Q: The target is a DUF4241 domain-containing protein.

Target sequence: MPSGRVEACDPFVTLGEGPVYAVEPGDYPVRVTVADVSPAQDGSHLREAYLSIVLADGEAASVEEAETVNGDDGGVGVDAGTVGFADHEAVSTAMPSDGVDWYEELFDSGEPDSWFELMDSTEHFRAGAANIVMPLAENGENVVLSHSGWGDGFYPVVLTRDADGSPLGLHIDLQVVGRSADHEDED

Starting minibinder: MSLSTLLALVDIRLRRRAEAAGVEEDEAEAFISFIKSRFRSGKIKVTTYLLDPSNGRSRRRRRR

Backbone model:
Amino acid sequence: MPSGRVEACDPFVTLGEGPVYAVEPGDYPVRVTVADVSPAQDGSHLREAYLSIVLADGEAASVEEAETVNGDDGGVGVDAGTVGFADHEAVSTAMPSDGVDWYEELFDSGEPDSWFELMDSTEHFRAGAANIVMPLAENGENVVLSHSGWGDGFYPVVLTRDADGSPLGLHIDLQVVGRSADHEDED
Amino acid sequence: MSLSTLLALVDIRLRRRAEAAGVEEDEAEAFISFIKSRFRSGKIKVTTYLLDPSNGRSRRRRRR
């Protein structure tokens, strides 16, 4: 995130328009945490639980809702069952201009390199996640995305800190871990 | 993801659910403590996958 302005969004719906969070400028690891939600804990039913930017290593001492750069309400509204992180500034230069229909040309083009197909592929990491270099990227500008656990909904973005108050991670909480078995409905 | 990070994330999520549901504070604390103990003992399984080591240009490629 070279600009220090991280966007969290549903990439297929709001890429370039999602809430923006300030971090120290730099490149950071991005991880997805997957929970076993099967009753037997036998790996038969897995759901994405967090998508996280790792700002630093350390022991978490606190957690809070992350604040957007302009003070707007945060969190990710999901309407295509997907969450992602991108450098907000990079989207304006590394994605095609307003005259291009990203949905028709990139996301759901029907081609093997459509973003929908890449997310279902095990080519990069695992089905349900992807790391996609933007079409006009000159420096590897990318979107890292995953399925949003149970699907559509609204998911908070939270910040972890160490005992000194230093940021450790920025996390989209997909509301999977610790969920009772009362409902699987996507809101 | 470190255990301390996971426990912090679970804590805030469960507290917000309890508040929204109107659960009494003592009952919420007991439930949260129980769930956290299950993560500590490995009774609830999670796995973390690296999706972006550094956009290909990190000063460090891996941590953990």

A: Every structure and outcome here is a computed prediction, untested by experiment.

Q: Rate S4L+A8I: helps, hurts, or neutral?

A: Hurts, by prediction. In the binder's first helix, Ser4 hydrogen-bonds to target Glu59 and the Ala60 backbone, while Ala8 rests against target Val63. The variant cannot be placed reliably. Lost polar bonds or added bulk could be responsible.

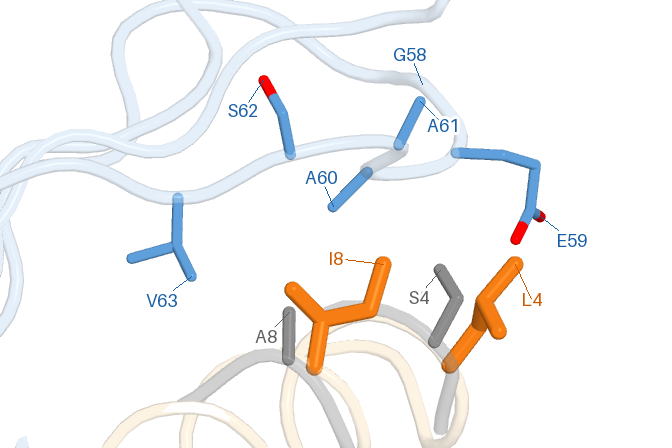
S4L+A8I near target Glu59, Ala60 and Val63, with old side chains gray, new ones orange and target residues blue. In every panel, a dashed line is a polar contact in that particular model; the text follows the consensus of the predictions, so the two can differ.

Q: Would D52L+S54H hurt how this binder sticks?

A: Yes, it's predicted to hurt. Binder loop residue Asp52 pairs backbones with target Val30 and hydrogen-bonds to Asn142; binder Ser54 has no lasting contact. No dependable pose emerges. Leucine's side chain cannot hydrogen-bond, but neither mutation is tested alone.

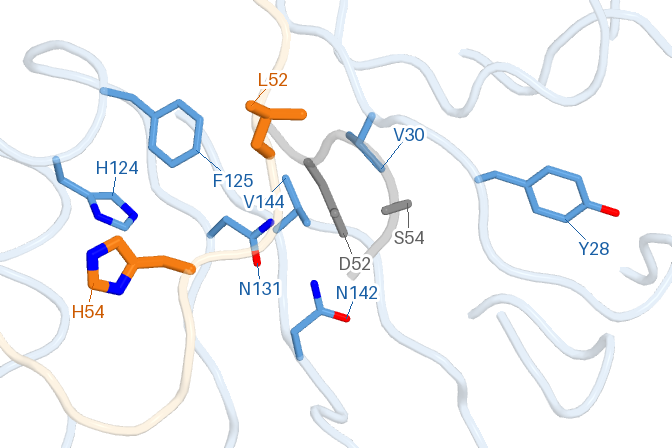
D52L+S54H near target Val30, Asn142 and Val144.

Q: Is T48I an improvement over the reference, the best design so far?

A: No, it's a predicted step backward. Thr48, on the binder's strand, lies against target Arg31 and hydrogen-bonds to Thr33. Isoleucine keeps the branching but lacks the hydroxyl, suggesting that bond matters, though the variant's placement is uncertain.

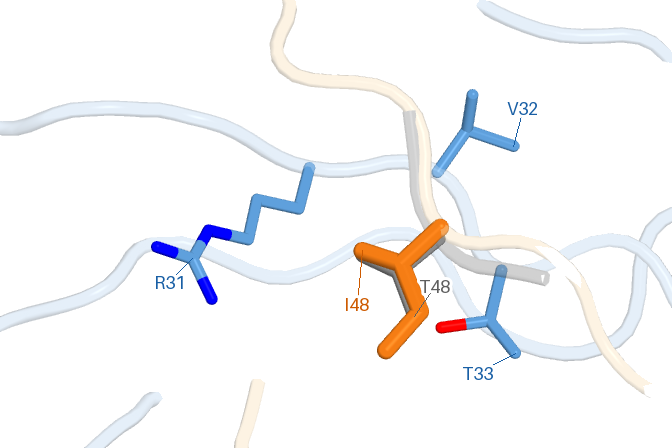
T48I near target Arg31, Val32 and Thr33.

Q: Report the expected binding outcome of S2D+L51G.

A: Likely impaired. Binder Ser2 only grazes target Gly58, whereas binder Leu51 nestles among target Val32, Phe125, Ala129 and Val144. Glycine removes that hydrophobic side chain and may loosen its loop. That is a plausible cause, but the mutations come together and yield no trustworthy pose.

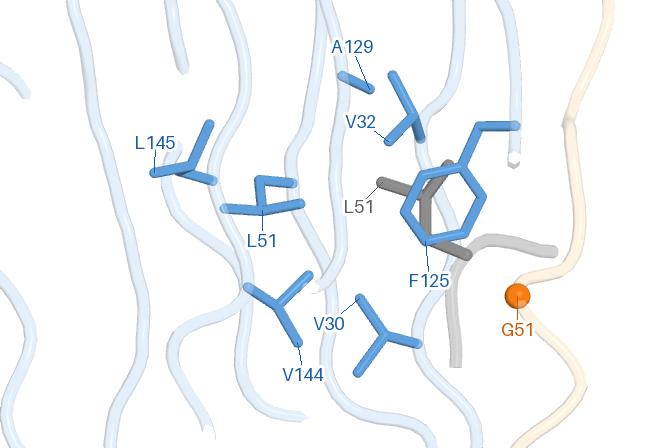
L51G near target Val32, Phe125, Ala129 and Val144.

Q: Does I12Y help, hurt, or do neither?

A: It's predicted to help. Ile12, in the binder's first helix, touches target Val63 and Glu64. Tyrosine keeps both, reaches Val158 and hydrogen-bonds to the Glu65 backbone, so its length and polar tip seem to suit this site. I12Y joins the reference.

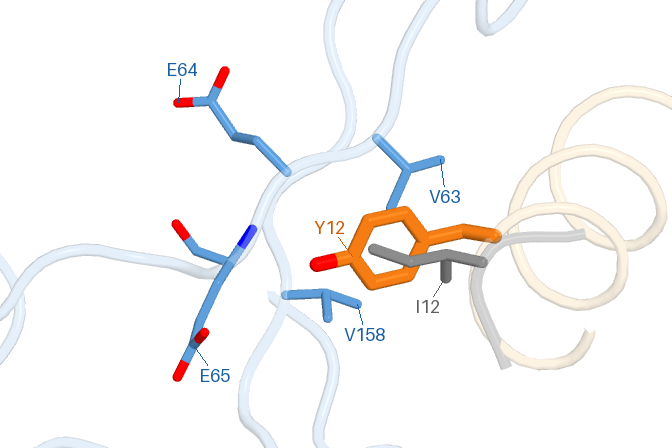
I12Y near target Val63, Glu64, Glu65 and Val158.

Q: Would F39S hurt binding?

A: Yes, it's expected to. Phe39, in the binder's second helix, leans on target Val177. Serine loses that contact and the binder shifts, probably because a small polar side chain cannot cover the valine.

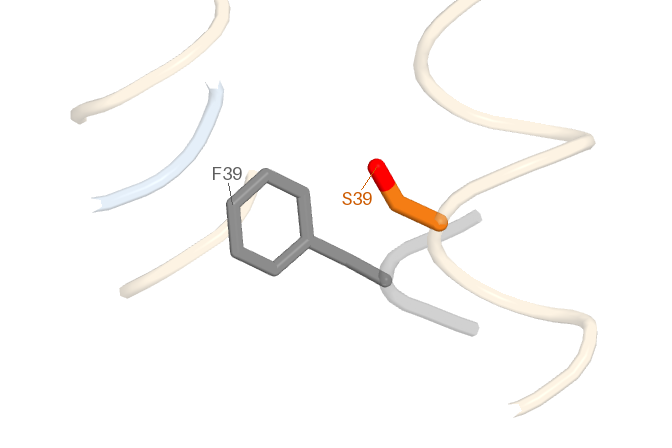
F39S, with the old binder laid onto the new pose.

Q: Does R13H+R17N improve on the reference?

A: No, it's predicted to be on par. In the binder's first helix, His13 trades arginine's salt bridge with target Asp173 for hydrogen bonds to Asp173 and Tyr50. Binder Asn17 bonds to target Gln175, where arginine only brushes Gly178 and Arg179. These exchanges may cancel out, and the reference stands.

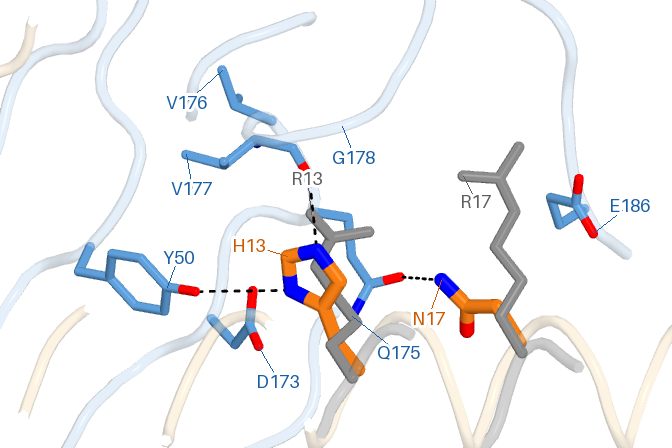
R13H+R17N near target Tyr50, Asp173 and Gln175.

Q: What is the expected outcome of F39R+Y49I?

A: Likely severely impaired. Binder Arg39 loses phenylalanine's contact with target Val177. On the binder's strand, Ile49 retains tyrosine's contacts with target Val32 and Arg126 but misses Val34. Thinner hydrophobic packing at both sites may add up, though each mutation's share is unknown.

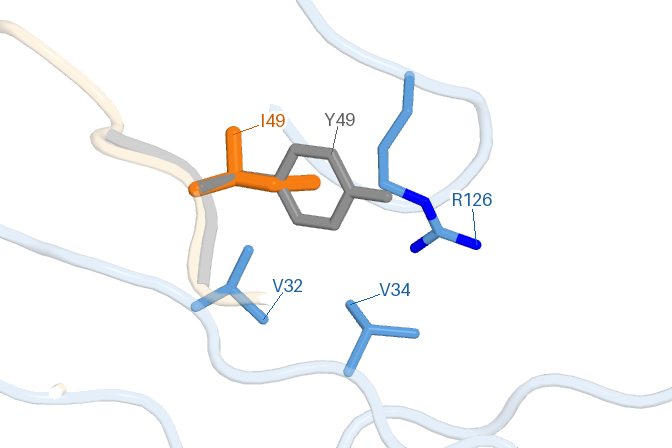
Y49I near target Val32, Val34 and Arg126.

Q: How does R13S+F31Y rate?

A: It should help. Binder Ser13 replaces the salt bridge to target Asp173 with a hydrogen bond. In the second helix, binder Tyr31 reaches target Gly178 and bonds to the Arg179 backbone, where phenylalanine has no stable contact. The pose shifts, perhaps fitting this target loop better. Both mutations are carried forward, with the credit unresolved.

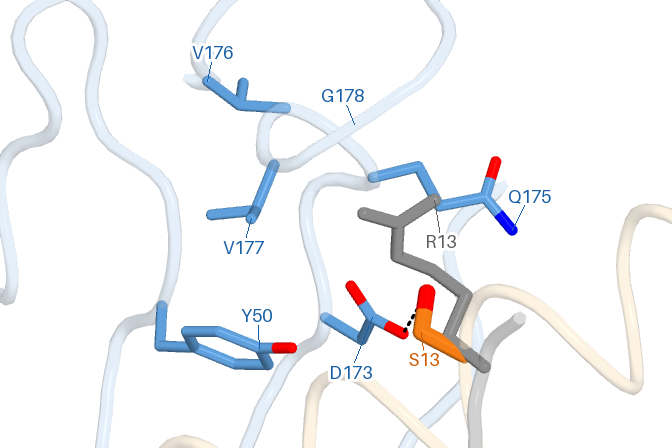
R13S near target Asp173, Gln175 and Val177.

Q: Would Y49E weaken binding?

A: No, likely no real effect. Binder Glu49 preserves backbone pairing with target Val32, giving up packing against Val32 and Val34 for a salt bridge with Arg126. Charge pairing may offset the missing ring. The reference keeps Tyr49.

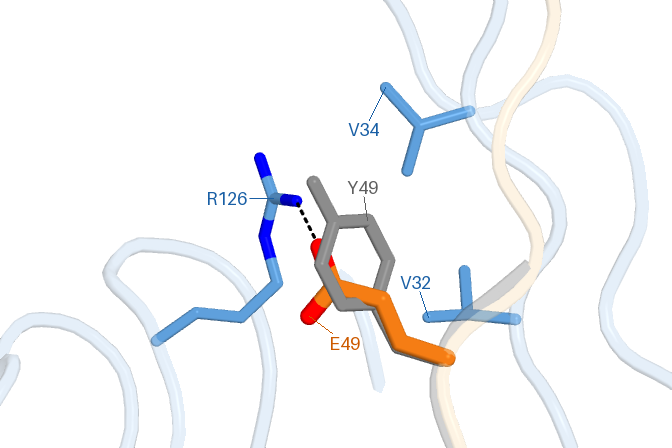
Y49E near target Val32, Val34 and Arg126.

Q: Is V10A an improvement?

A: No, it's modelled as about equal. Val10, in the binder's first helix, sits against target Val177; alanine merely skims Val177 and Tyr50. That packing appears dispensable, but the reference is unchanged.

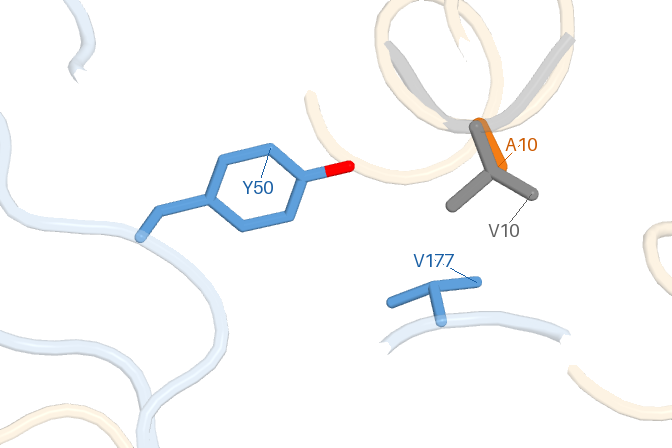
V10A near target Tyr50 and Val177.

Q: Report the expected outcome of A18Q+R61M.

A: Likely impaired. Neither binder position, in the first helix and the tail respectively, holds a target contact before or after. The pose shifts and binder Arg17 stops packing against target Gln175, but the contacts offer no direct explanation.

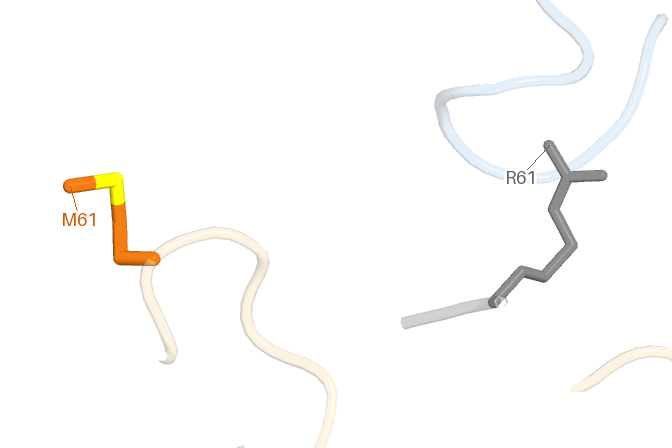
R61M, with the old binder laid onto the new pose.

Q: Rate L50D+R63F.

A: Helps, by prediction, and both enter the reference. Binder strand position 50 only grazes target Val30, Arg31 and Phe125 either way, and tail position 63 has no consistent partner as arginine or phenylalanine. Binder Asp52 even loses its bonds to target Val30 and Asn142, so the contacts leave this gain unexplained.

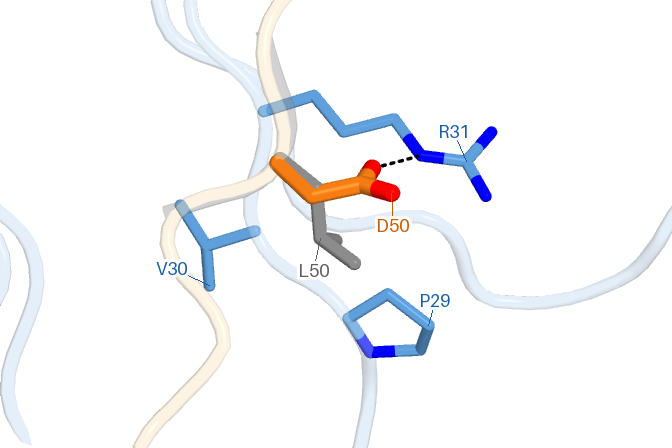
L50D near target Pro29, Val30 and Arg31.

Q: Would R60E hurt?

A: No, little effect is expected. In the binder's tail, Arg60 touches target His124, and glutamate lets go. New contacts elsewhere, including binder Phe63 against target Met1, may compensate. The reference keeps Arg60.

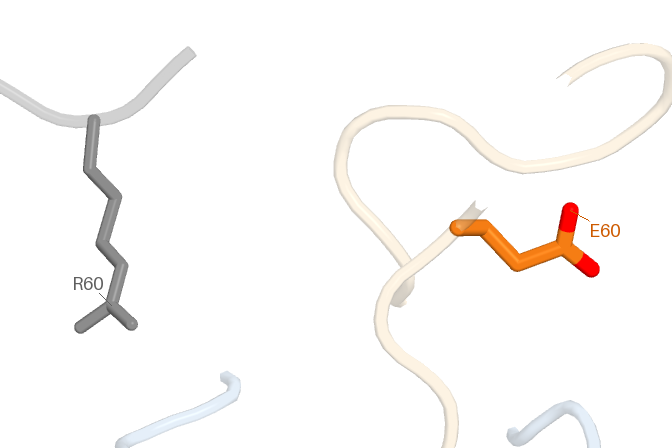
R60E, with the old binder laid onto the new pose.

Q: Is V46I better than the reference?

A: No, it's predicted to be on par. Val46, on the binder's strand, meets target Ala35. The larger isoleucine also reaches Thr33 and the pose moves, without evident benefit, so valine stays.

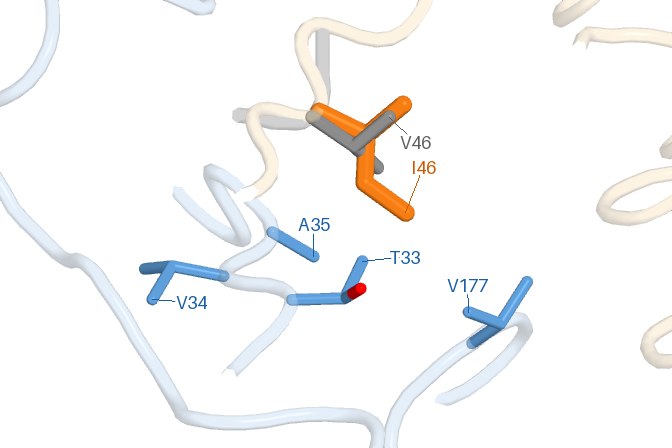
V46I near target Thr33 and Ala35.

Q: What outcome is expected for F39L?

A: Likely improved, and it is kept. Binder Leu39 holds phenylalanine's contact with target Val177, while binder Met1 regains target Tyr50. Since serine and arginine both lose Val177, this position seems to need a hydrophobic side chain, and leucine may fit more comfortably.

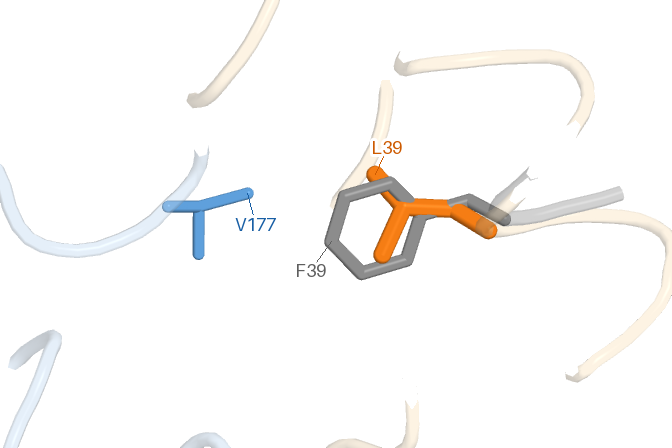
F39L near target Val177.

Q: Which design ranks best overall?

A: The one carrying I12Y+R13S+F31Y+F39L+L50D+R63F. Its predicted binding is far better than the start's, with a confidently modelled interface.

Its sequence: MSLSTLLALVDYSLRRRAEAAGVEEDEAEAYISFIKSRLRSGKIKVTTYDLDPSNGRSRRRRFR

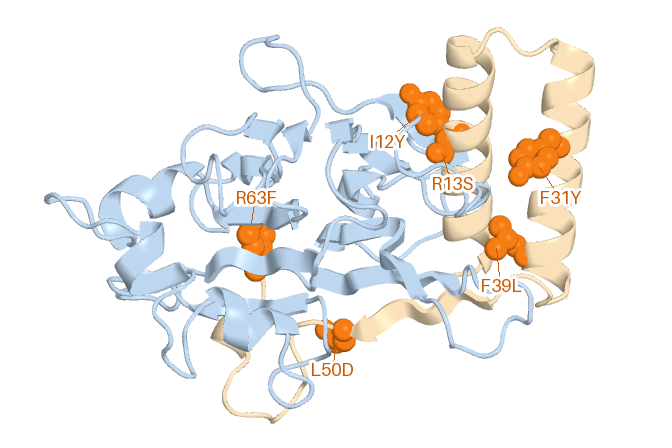
The final complex, with the target pale blue, the binder pale orange and side chains that differ from the start as orange spheres.

Q: What does this target want from a binder?

A: The predictions favor a binder strand and loop, positions 45 to 51, pairing backbones with the target from Val30 to Asp36. Along it, they favor a hydroxyl at Thr48, a hydrophobic Leu51, and either tyrosine or glutamate at 49.

In the helices, they favor binder Tyr12 reaching the target Glu65 backbone and binder Leu39 covering target Val177. Binder Ser13 and Tyr31 are favored as a pair, hydrogen-bonding to target Asp173 and the following loop. Binder Leu9 also packs against target Tyr50, Thr160 and His171, though it is never varied.

Binder Asp50 and Phe63 are likewise favored together. In the final model, Phe63 settles among target Val6, Val30, Ile53 and Phe85, suggesting a hydrophobic pocket, although that fit is absent when the mutation first appears.

The predictions disfavor small polar or charged residues at binder position 39, and variants that strip the Leu51 side chain or swap the hydrogen-bonding Ser4, Thr48 or Asp52 for hydrophobic residues. Of those mutations, only F39S and T48I are assessed alone.